An antibody Fv against a bacterial PqqD family protein

The target is a bacterial PqqD family protein, with this sequence: MENKRNPMRKQDLVWREVDGEVVILTSDNKLMHVLNDVGSRIWTLLDGEHDLAAIAAIISTEYGEAEDTIKKDLVEHLEKLRQLNLLEE

The starting Fv, its heavy and light chains each numbered sequentially: VH: EVQLVESGGGLVQPGGSLRLSCAASGFTYSSFYLHWVRQAPGKGLEWVASIRSYSGSAYYADSVKGRFTISADTSKNTAYLQMNSLRAEDTAVYYCAREPESGFGEAFLYWGQGTLVTVSS VL: DIQMTQSPSSLSASVGDRVTITCRASQSISDFLAWYQQKPGKAPKLLIYSATSLQSGVPSRFSGSRSGTDFTLTISSLQPEDFATYYCQQYIILPPYTFGQGTKVEIK

Structure prediction before any mutation:
Amino acid sequence: MENKRNPMRKQDLVWREVDGEVVILTSDNKLMHVLNDVGSRIWTLLDGEHDLAAIAAIISTEYGEAEDTIKKDLVEHLEKLRQLNLLEE
Amino acid sequence: EVQLVESGGGLVQPGGSLRLSCAASGFTYSSFYLHWVRQAPGKGLEWVASIRSYSGSAYYADSVKGRFTISADTSKNTAYLQMNSLRAEDTAVYYCAREPESGFGEAFLYWGQGTLVTVSS
Amino acid sequence: DIQMTQSPSSLSASVGDRVTITCRASQSISDFLAWYQQKPGKAPKLLIYSATSLQSGVPSRFSGSRSGTDFTLTISSLQPEDFATYYCQQYIILPPYTFGQGTKVEIK
């Protein structure tokens, strides 16, 4: 099993935070994706500086939910982001 | 099992006040984005107010702005709609609604049963 | 505000008929459109989200489509339990999250 790099959002995406929610735009500034509250917080942590465990710990602390629950949801969320081609390889 | 339960509806005179509650159970996260939608008798659905419990951001339809206040208590998984200066046109069934917990902005999957507010002299 | 113009306001149909309901947004809402079914005395029930995606547990006779700002709900073969009122709703980014006026589907 090889070491995995810290998850990181694709660097060439256009995205903005609108009232606490992340919106990801197409190249012509049309809406592509909207992330909810928790999804947006996760997105801001996908900066290449946090591994999975670190992200889960931060979300667990900020949202008051069990870290194992957060880790499961985080893995599923990251897989959706990869399928949408929103994460760096 | 996910549930939303509204309460607090009733009969009130014009100019009166009521406080509606929406209690949630079965969700994973204590933070939420909650919506109130109302339906006057024989009429369509009208969005009324929304609150993001995390940021405290609240939004109101123009028809209720300044009279209604939406609030949240994350420790109780409950949102409230304080309705002041009620008018006959506020008579409706009031529903609370929420999106699924997917990490993305979604449509309103979960709805409560509704609570009736009647404003009449 | 984004206006949702739904048509028709009502229609009469027989069991087995193909039913089509349309909704037009006053500006781009991408795919952030939902369709709801509501029966008398009940809360709305989500049928379609993201313009075309069928909600779990909803019969496959329901489908949604999009062309630009025009959205369509289709019931391919109307069943007795489908006599209800249908609403479209836009849910793009920030409120207001406006609904169409509704379409009442009645027995002919």
């Amino acid at each position: 099993m090889e070491n995995k790099r810290n998850p990181m959002r694709k660097q060439d995406l256009v995205w903005r935070e609108v009232d606490g929610e992340v919106v990801i735009l197409t190249s012509d500034n049309k809406l592509m994706h909207v992330l909810n509250d928790v999804g947006s917080r996760i997105w801001t942590l996908l900066d290449g500086e946090h591994d999975l465990a670190a992200i889960a710990a931060i979300i667990s602390t900020e949202y008051g939910e069990a870290e194992d629950t957060i880790k499961k949801d985080l893995v599923e969320h990251l897989e959706k982001l990869r399928q949408l081609n929103l994460l760096e390889e | 099992e996910v549930q939303l339960v509204e309460s607090g509806g009733g009969l009130v005179q014009p100019g009166g006040s009521l406080r509606l509650s929406c209690a949630a159970s079965g969700f994973t996260y204590s933070s939420f984005y909650l919506h109130w939608v109302r339906q006057a008798p024989g009429k369509g659905l009208e969005w009324v107010a929304s609150i993001r419990s995390y940021s405290g951001s609240a939004y109101y339809a123009d028809s209720v702005k300044g009279r209604f206040t939406i609030s949240a208590d994350t420790s109780k998984n409950t949102a409230y709609l304080q309705m002041n200066s009620l008018r006959a046109e506020d008579t409706a069934v009031y529903y609370c609604a929420r999106e699924p917990e997917s990490g993305f902005g979604e449509a309103f999957l979960y709805w409560g049963q509704g609570t009736l507010v009647t404003v009449s002299s | 505000d984004i206006q949702m113009t739904q048509s028709p306001s009502s229609l009469s149909a027989s069991v087995g008929d193909r039913v089509t309901i349309t909704c037009r947004a006053s500006q781009s809402i991408s795919d952030f459109l939902a369709w709801y079914q509501q029966k008398p005395g009940k809360a709305p029930k989500l049928l379609i989200y993201s313009a075309t995606s069928l909600q779990s547990g909803v019969p496959s006779r329901f489908s949604g489509s999009r062309s630009g700002t025009d959205f369509t709900l289709t019931i391919s073969s109307l069943q007795p339990e489908d006599f209800a009122t249908y609403y479209c709703q836009q849910y793009i980014i920030l409120p207001p999250y406006t609904f169409g006026q509704g379409t009442k589907v009645e027995i002919k």

All structures and binding outcomes here come from computation, and none has been measured.

Consider heavy Y59→R, in CDR-H2, where the tyrosine lies against target D19 and hydrogen-bonds to it. Predicted affinity is lower than for the starting design, our reference. The mutant cannot be placed reliably on the target, so its contacts are unknown. Arginine could in principle pair with an aspartate, but a flexible chain may be a poor substitute for the ring.

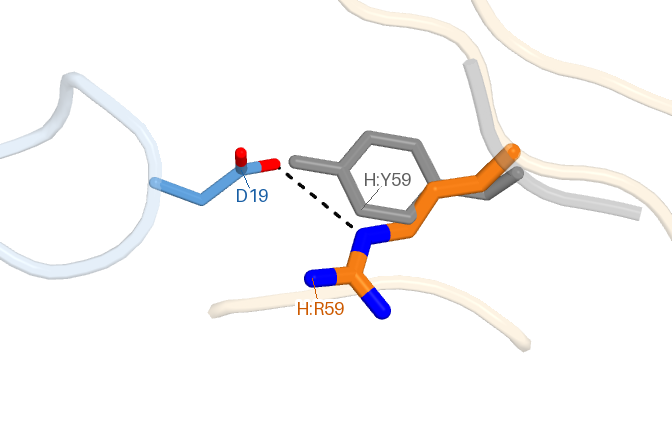
Heavy Y59→R beside target D19, with the old side chain gray, the new one orange and the target's residues blue. These views use one predicted model apiece and draw its polar contacts as dashes; the description keeps to bonds found in a majority of the models.

Heavy Y59→N puts a small amide in place of that same ring at target D19. With this swap, predicted affinity falls. The binding mode is again uncertain; asparagine can donate a hydrogen bond, but may be too short to reach.

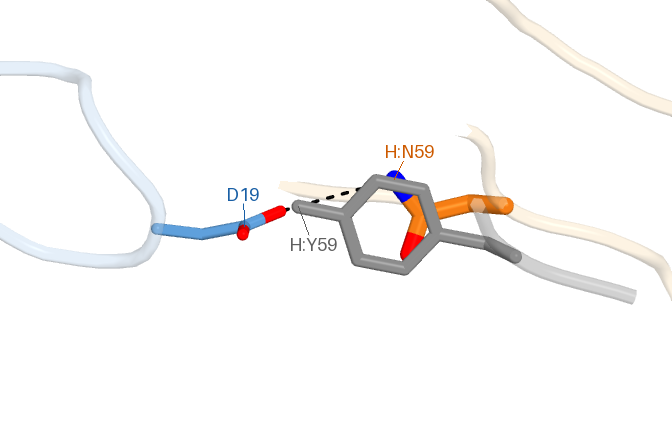
Heavy Y59→N beside target D19.

Heavy S57→Y/Y59→T changes both CDR-H2 residues that hydrogen-bond to target D19. The binder bearing this pair is expected to stick less well than the reference. No dependable structure emerges and the swaps cannot be separated, though all three mutants lacking heavy Y59 fare worse, which suggests the tyrosine matters.

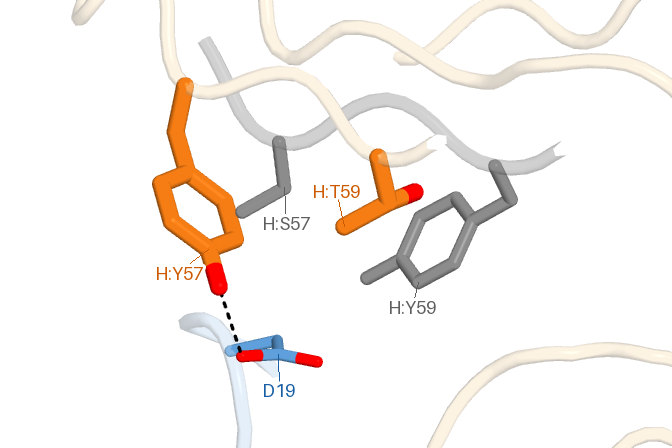
Heavy S57→Y/Y59→T around target D19.

Heavy R52, also in CDR-H2, rests on target E21 and forms a salt bridge with it. The heavy R52→N mutant should bind far less avidly than the reference. Its position on the target is unresolved, but a short, neutral asparagine cannot make that bridge, which probably explains the loss.

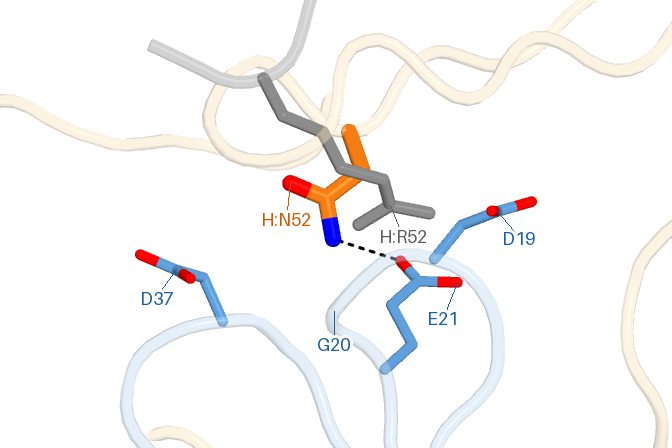
Heavy R52→N near target D19, G20, E21 and D37.

Consider heavy G103→Y/F104→T, in CDR-H3. The glycine makes a main-chain hydrogen bond with target N36, and the phenylalanine nestles among target L35, H77, K80 and L84. Computed affinity is lowered. The model settles on no clear arrangement. Taking a large ring out of a mostly greasy site is a plausible cost, although neither swap is tested alone.

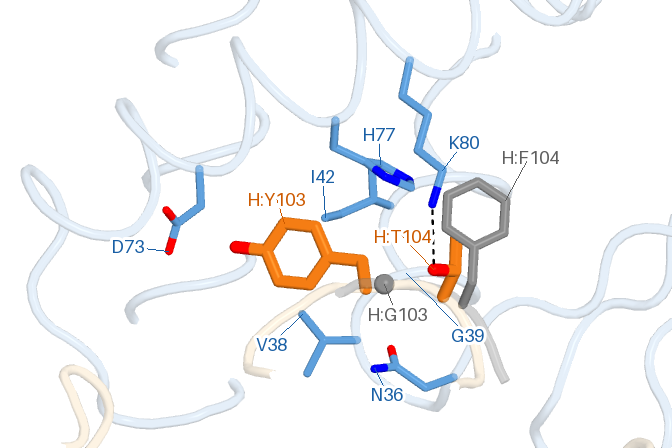
Heavy G103→Y/F104→T among target N36, V38, G39, I42, D73, H77 and K80.

Light F32→Y/L94→Q alters a CDR-L1 ring that covers target L31 and V34, and a CDR-L3 leucine that touches target V18. With these swaps, predicted affinity drops. The complex is too uncertain to read. Both add polar groups against nonpolar side chains, and either could be responsible.

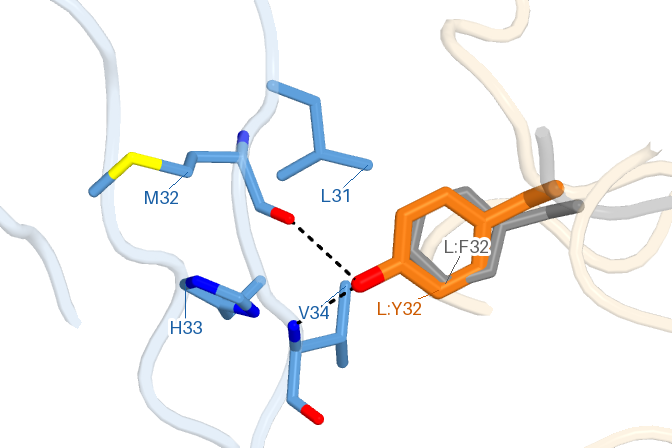
Light F32→Y beside target L31, M32, H33 and V34.

Heavy S30→R/light S30→Y replaces a serine in each chain's first CDR. The heavy serine hydrogen-bonds to the backbone of target Y63 and, through its own backbone, to target E65; the light serine bonds to the backbone of target L31. This binder is predicted to stick better, and it becomes the reference.

Heavy R30 keeps only the bond to E65, while light Y30 spreads across target L25, K30, L31 and M32. Elsewhere, heavy Y33 engages target E21 and heavy Y29 leans on target D73, though heavy Y59 no longer lies against D19. A ring covering that largely hydrophobic patch is an appealing explanation, but the two swaps arrive together.

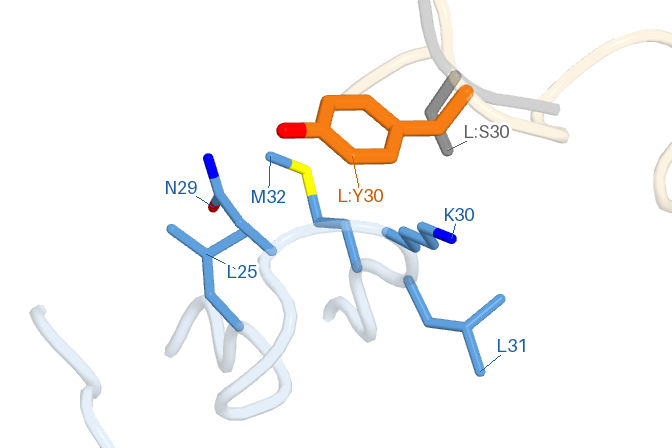
Light S30→Y beside target L25, N29, K30, L31 and M32.

Light Y30→R exchanges the ring on target L25, K30, L31 and M32 for a positive charge. The mutant should bind much less avidly than the reference. There is no trustworthy geometry to inspect, but arginine probably suits leucines and methionine poorly, and target K30 may repel it.

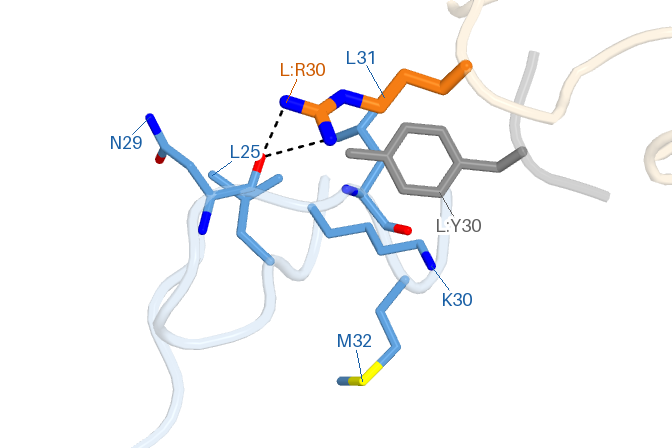
Light Y30→R beside target L25, N29, K30, L31 and M32.

Consider heavy R30→M, where the arginine's contact is a hydrogen bond from its backbone to target E65. Modelled affinity is sharply lowered. Methionine only grazes E65. It has the same backbone and could in principle keep the bond, so the contacts do not explain so large a loss.

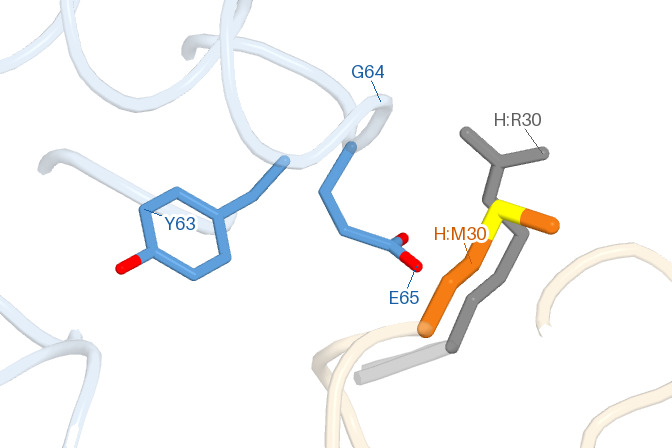
Heavy R30→M near target Y63, G64 and E65.

Heavy R30→K/F104→Y makes two conservative changes, one at the backbone bond to target E65 and one in the ring now sitting among target L35, H77, K80, L81 and L84. With this pair, predicted affinity falls steeply. The mutant has no well-defined placement. A hydroxyl pushed among leucines could be costly, but the lysine may contribute too.

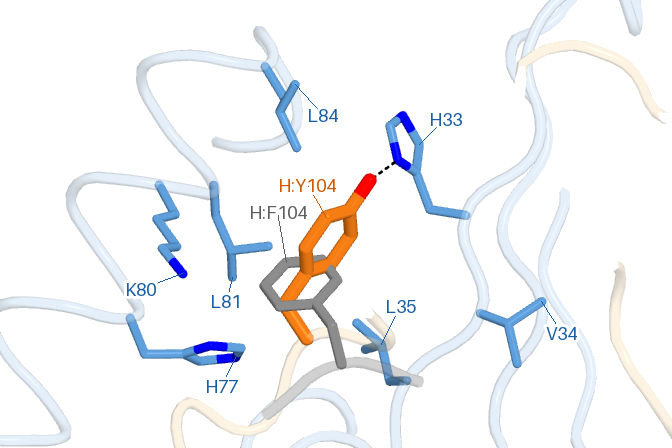
Heavy F104→Y among target H33, V34, L35, H77, K80, L81 and L84.

Heavy Y33→T shortens a CDR-H1 residue that lies against target E21, N36 and D37, hydrogen-bonding to E21 and to the backbone of D37. The binder bearing it is expected to hold on less well than the reference. Threonine makes no lasting contact, presumably for lack of reach, and heavy Y54 settling against D37 does not appear to compensate.

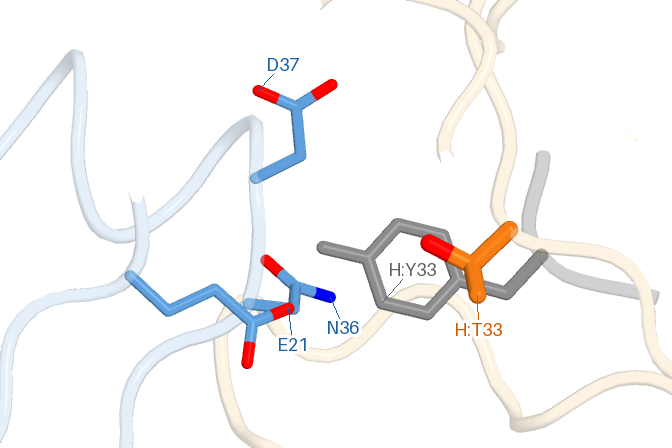
Heavy Y33→T near target E21, N36 and D37.

Heavy G103→F adds a ring where the only contact is the main-chain bond to target N36. This mutant should bind far more avidly, and it takes over as the reference.

The bond survives, and the ring fits against target V38, G39, I42, D73 and H77, between two helical stretches. Heavy Y59 returns to lie on target D19, while heavy F104 loses touch with target L81. The gain probably comes from filling a hollow that glycine left empty. It also hints that the earlier heavy G103→Y/F104→T suffered from the threonine or the tyrosine's hydroxyl, since a ring itself fits here.

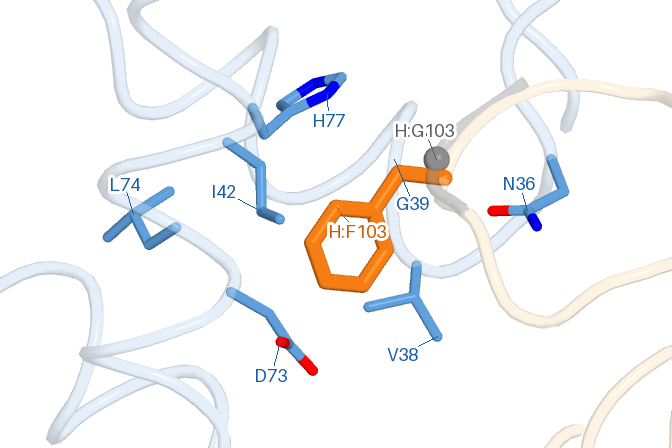
Heavy G103→F among target N36, V38, G39, I42, D73, L74 and H77.

Consider heavy R30→E/Y54→G. In the reference, the arginine bonds to the backbone of target G64 as well as to E65, and the CDR-H2 tyrosine touches target V38, Y63 and E65, hydrogen-bonding to the last. Predicted affinity is essentially unchanged, and the reference stays.

Heavy E30 retains the backbone bond to E65, and heavy G54 makes no stable contact. Heavy Y29 and Y59 give up some packing, while heavy R52, heavy F104 and light Y30 pick up contacts with target D37, N36 and N29, respectively. These shifts may cancel, but neither the positive charge nor the ring seems indispensable.

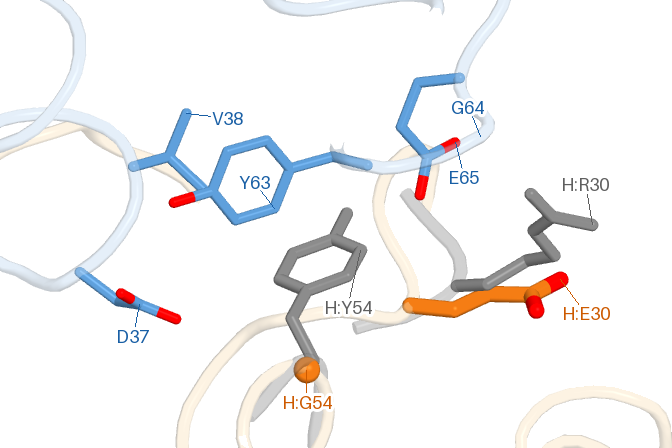
Heavy R30→E/Y54→G near target D37, V38, Y63, G64 and E65.

Heavy S102→T/G105→K changes two CDR-H3 residues that bind through their backbones, the serine to target N36 and the glycine to target V34. With these swaps, computed affinity rises, and the mutant is the new reference. Both bonds persist, and heavy K105 also lies along V34 and forms a salt bridge with target E21. Since threonine adds no contact, the lysine is the likelier contributor, though it is not tested separately.

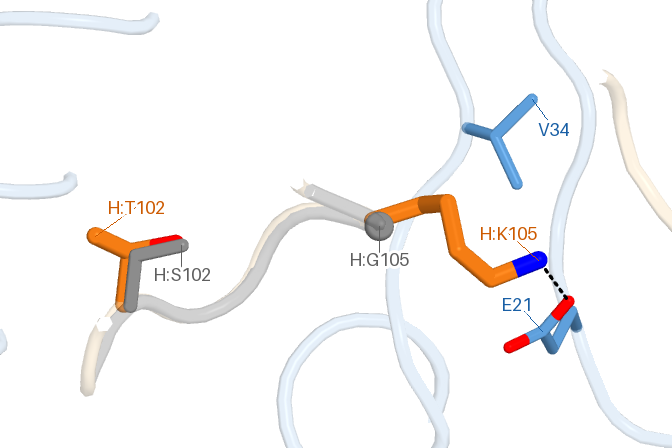
Heavy S102→T/G105→K with target E21 and V34.

Light I93→L rearranges a CDR-L3 side chain that touches target V18, V23 and M32. The binder bearing it is predicted to stick about as well as the reference, which is kept. Leucine retains only the contact with V23, so this patch seems to tolerate some variation in hydrophobic shape.

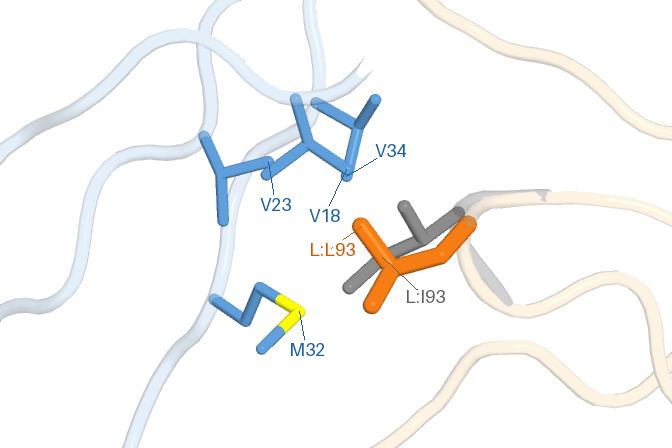
Light I93→L near target V18, V23, M32 and V34.

Heavy T28→K/light F32→K replaces a CDR-H1 threonine resting on target T69 and the ring now lying over target M32, H33 and V34. The mutant should bind much as the reference does, and is not carried forward.

Heavy K28 still touches T69 and forms a salt bridge with target D73, while light K32 trades the ring's packing for a hydrogen bond to the backbone of M32. Heavy R30 and R52 gain bridges to target E65 and D37, and heavy Y54 loses its bond to the backbone of target E62. The new ion pairs may simply offset what is lost.

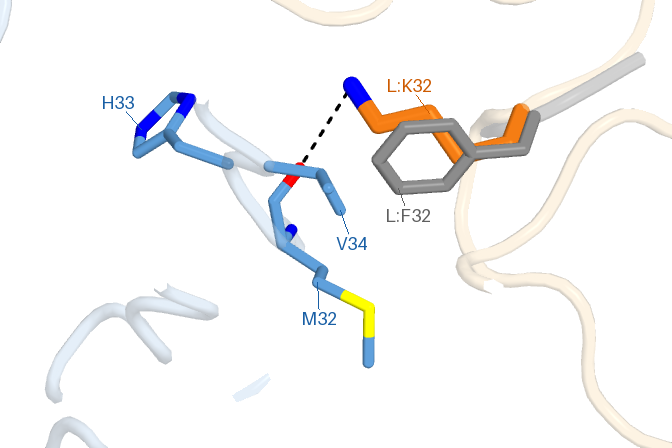
Light F32→K beside target M32, H33 and V34.

Consider heavy Y54→K/F103→R. The tyrosine lies against target E62 and Y63 and bonds to the backbone of E62; the phenylalanine occupies the hollow lined by target V38, G39, I42, D73 and H77. Predicted affinity is greatly lowered.

Heavy K54 keeps the bond and the contact with Y63. Heavy R103 keeps its main-chain bond to target N36 and gains a salt bridge with D73, but no longer reaches I42. Heavy S31 and Y33 also lose hydrogen bonds to target E65 and E21, though heavy R30 gains a bridge to E65. Because an earlier mutant tolerated losing heavy Y54, I suspect the cost of burying a charge in the hollow, but the pair leaves this unproven.

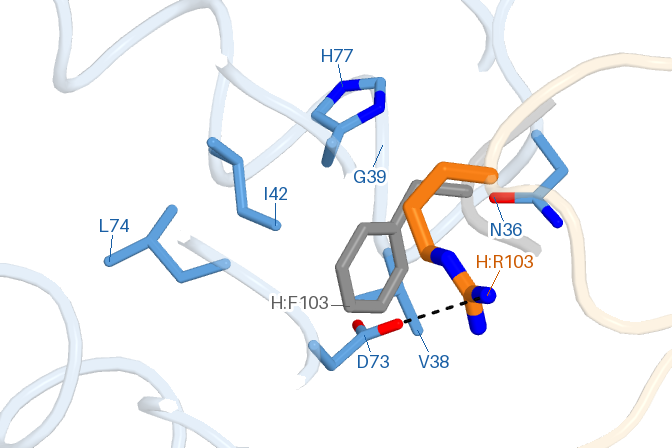
Heavy F103→R among target N36, V38, G39, I42, D73, L74 and H77.

The best design overall carries heavy S30→R/S102→T/G103→F/G105→K and light S30→Y. It is predicted to bind far better than the starting Fv, and its interface is modelled with confidence.

Its sequence is: VH: EVQLVESGGGLVQPGGSLRLSCAASGFTYRSFYLHWVRQAPGKGLEWVASIRSYSGSAYYADSVKGRFTISADTSKNTAYLQMNSLRAEDTAVYYCAREPETFFKEAFLYWGQGTLVTVSS VL: DIQMTQSPSSLSASVGDRVTITCRASQSIYDFLAWYQQKPGKAPKLLIYSATSLQSGVPSRFSGSRSGTDFTLTISSLQPEDFATYYCQQYIILPPYTFGQGTKVEIK

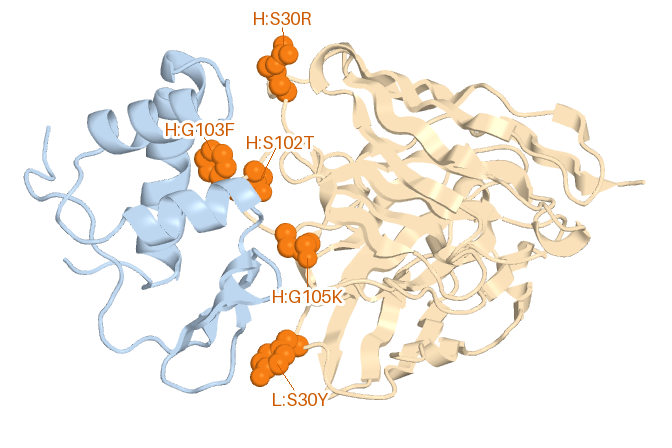
The final complex, with the target pale blue, the binder pale orange and the side chains that differ from the start as orange spheres.

The predictions favor a binder whose CDR-H3 hydrogen-bonds through its backbone to target V34 and N36 and presents two phenylalanines, heavy F103 against target V38, G39 and I42, and heavy F104 among target L35, H77, K80 and L84. On the light chain they favor tyrosine at 30, over target L25, L31 and M32, with either isoleucine or leucine at 93.

At the target's acidic loop, they favor long side chains that donate hydrogen bonds: heavy R52, Y33 and probably K105 for E21, and heavy Y59 for D19. Heavy Y29 lies by target I70 and D73 but is untested. Heavy 28, heavy 54 and light 32 look more forgiving, although only paired swaps support that.

The predictions argue against shortening heavy 33, 52 or 59, against arginine at heavy 59 or light 30, and against methionine at heavy 30. More tentatively, they discourage polar or charged replacements for the two CDR-H3 rings, even where the replacement gains a salt bridge.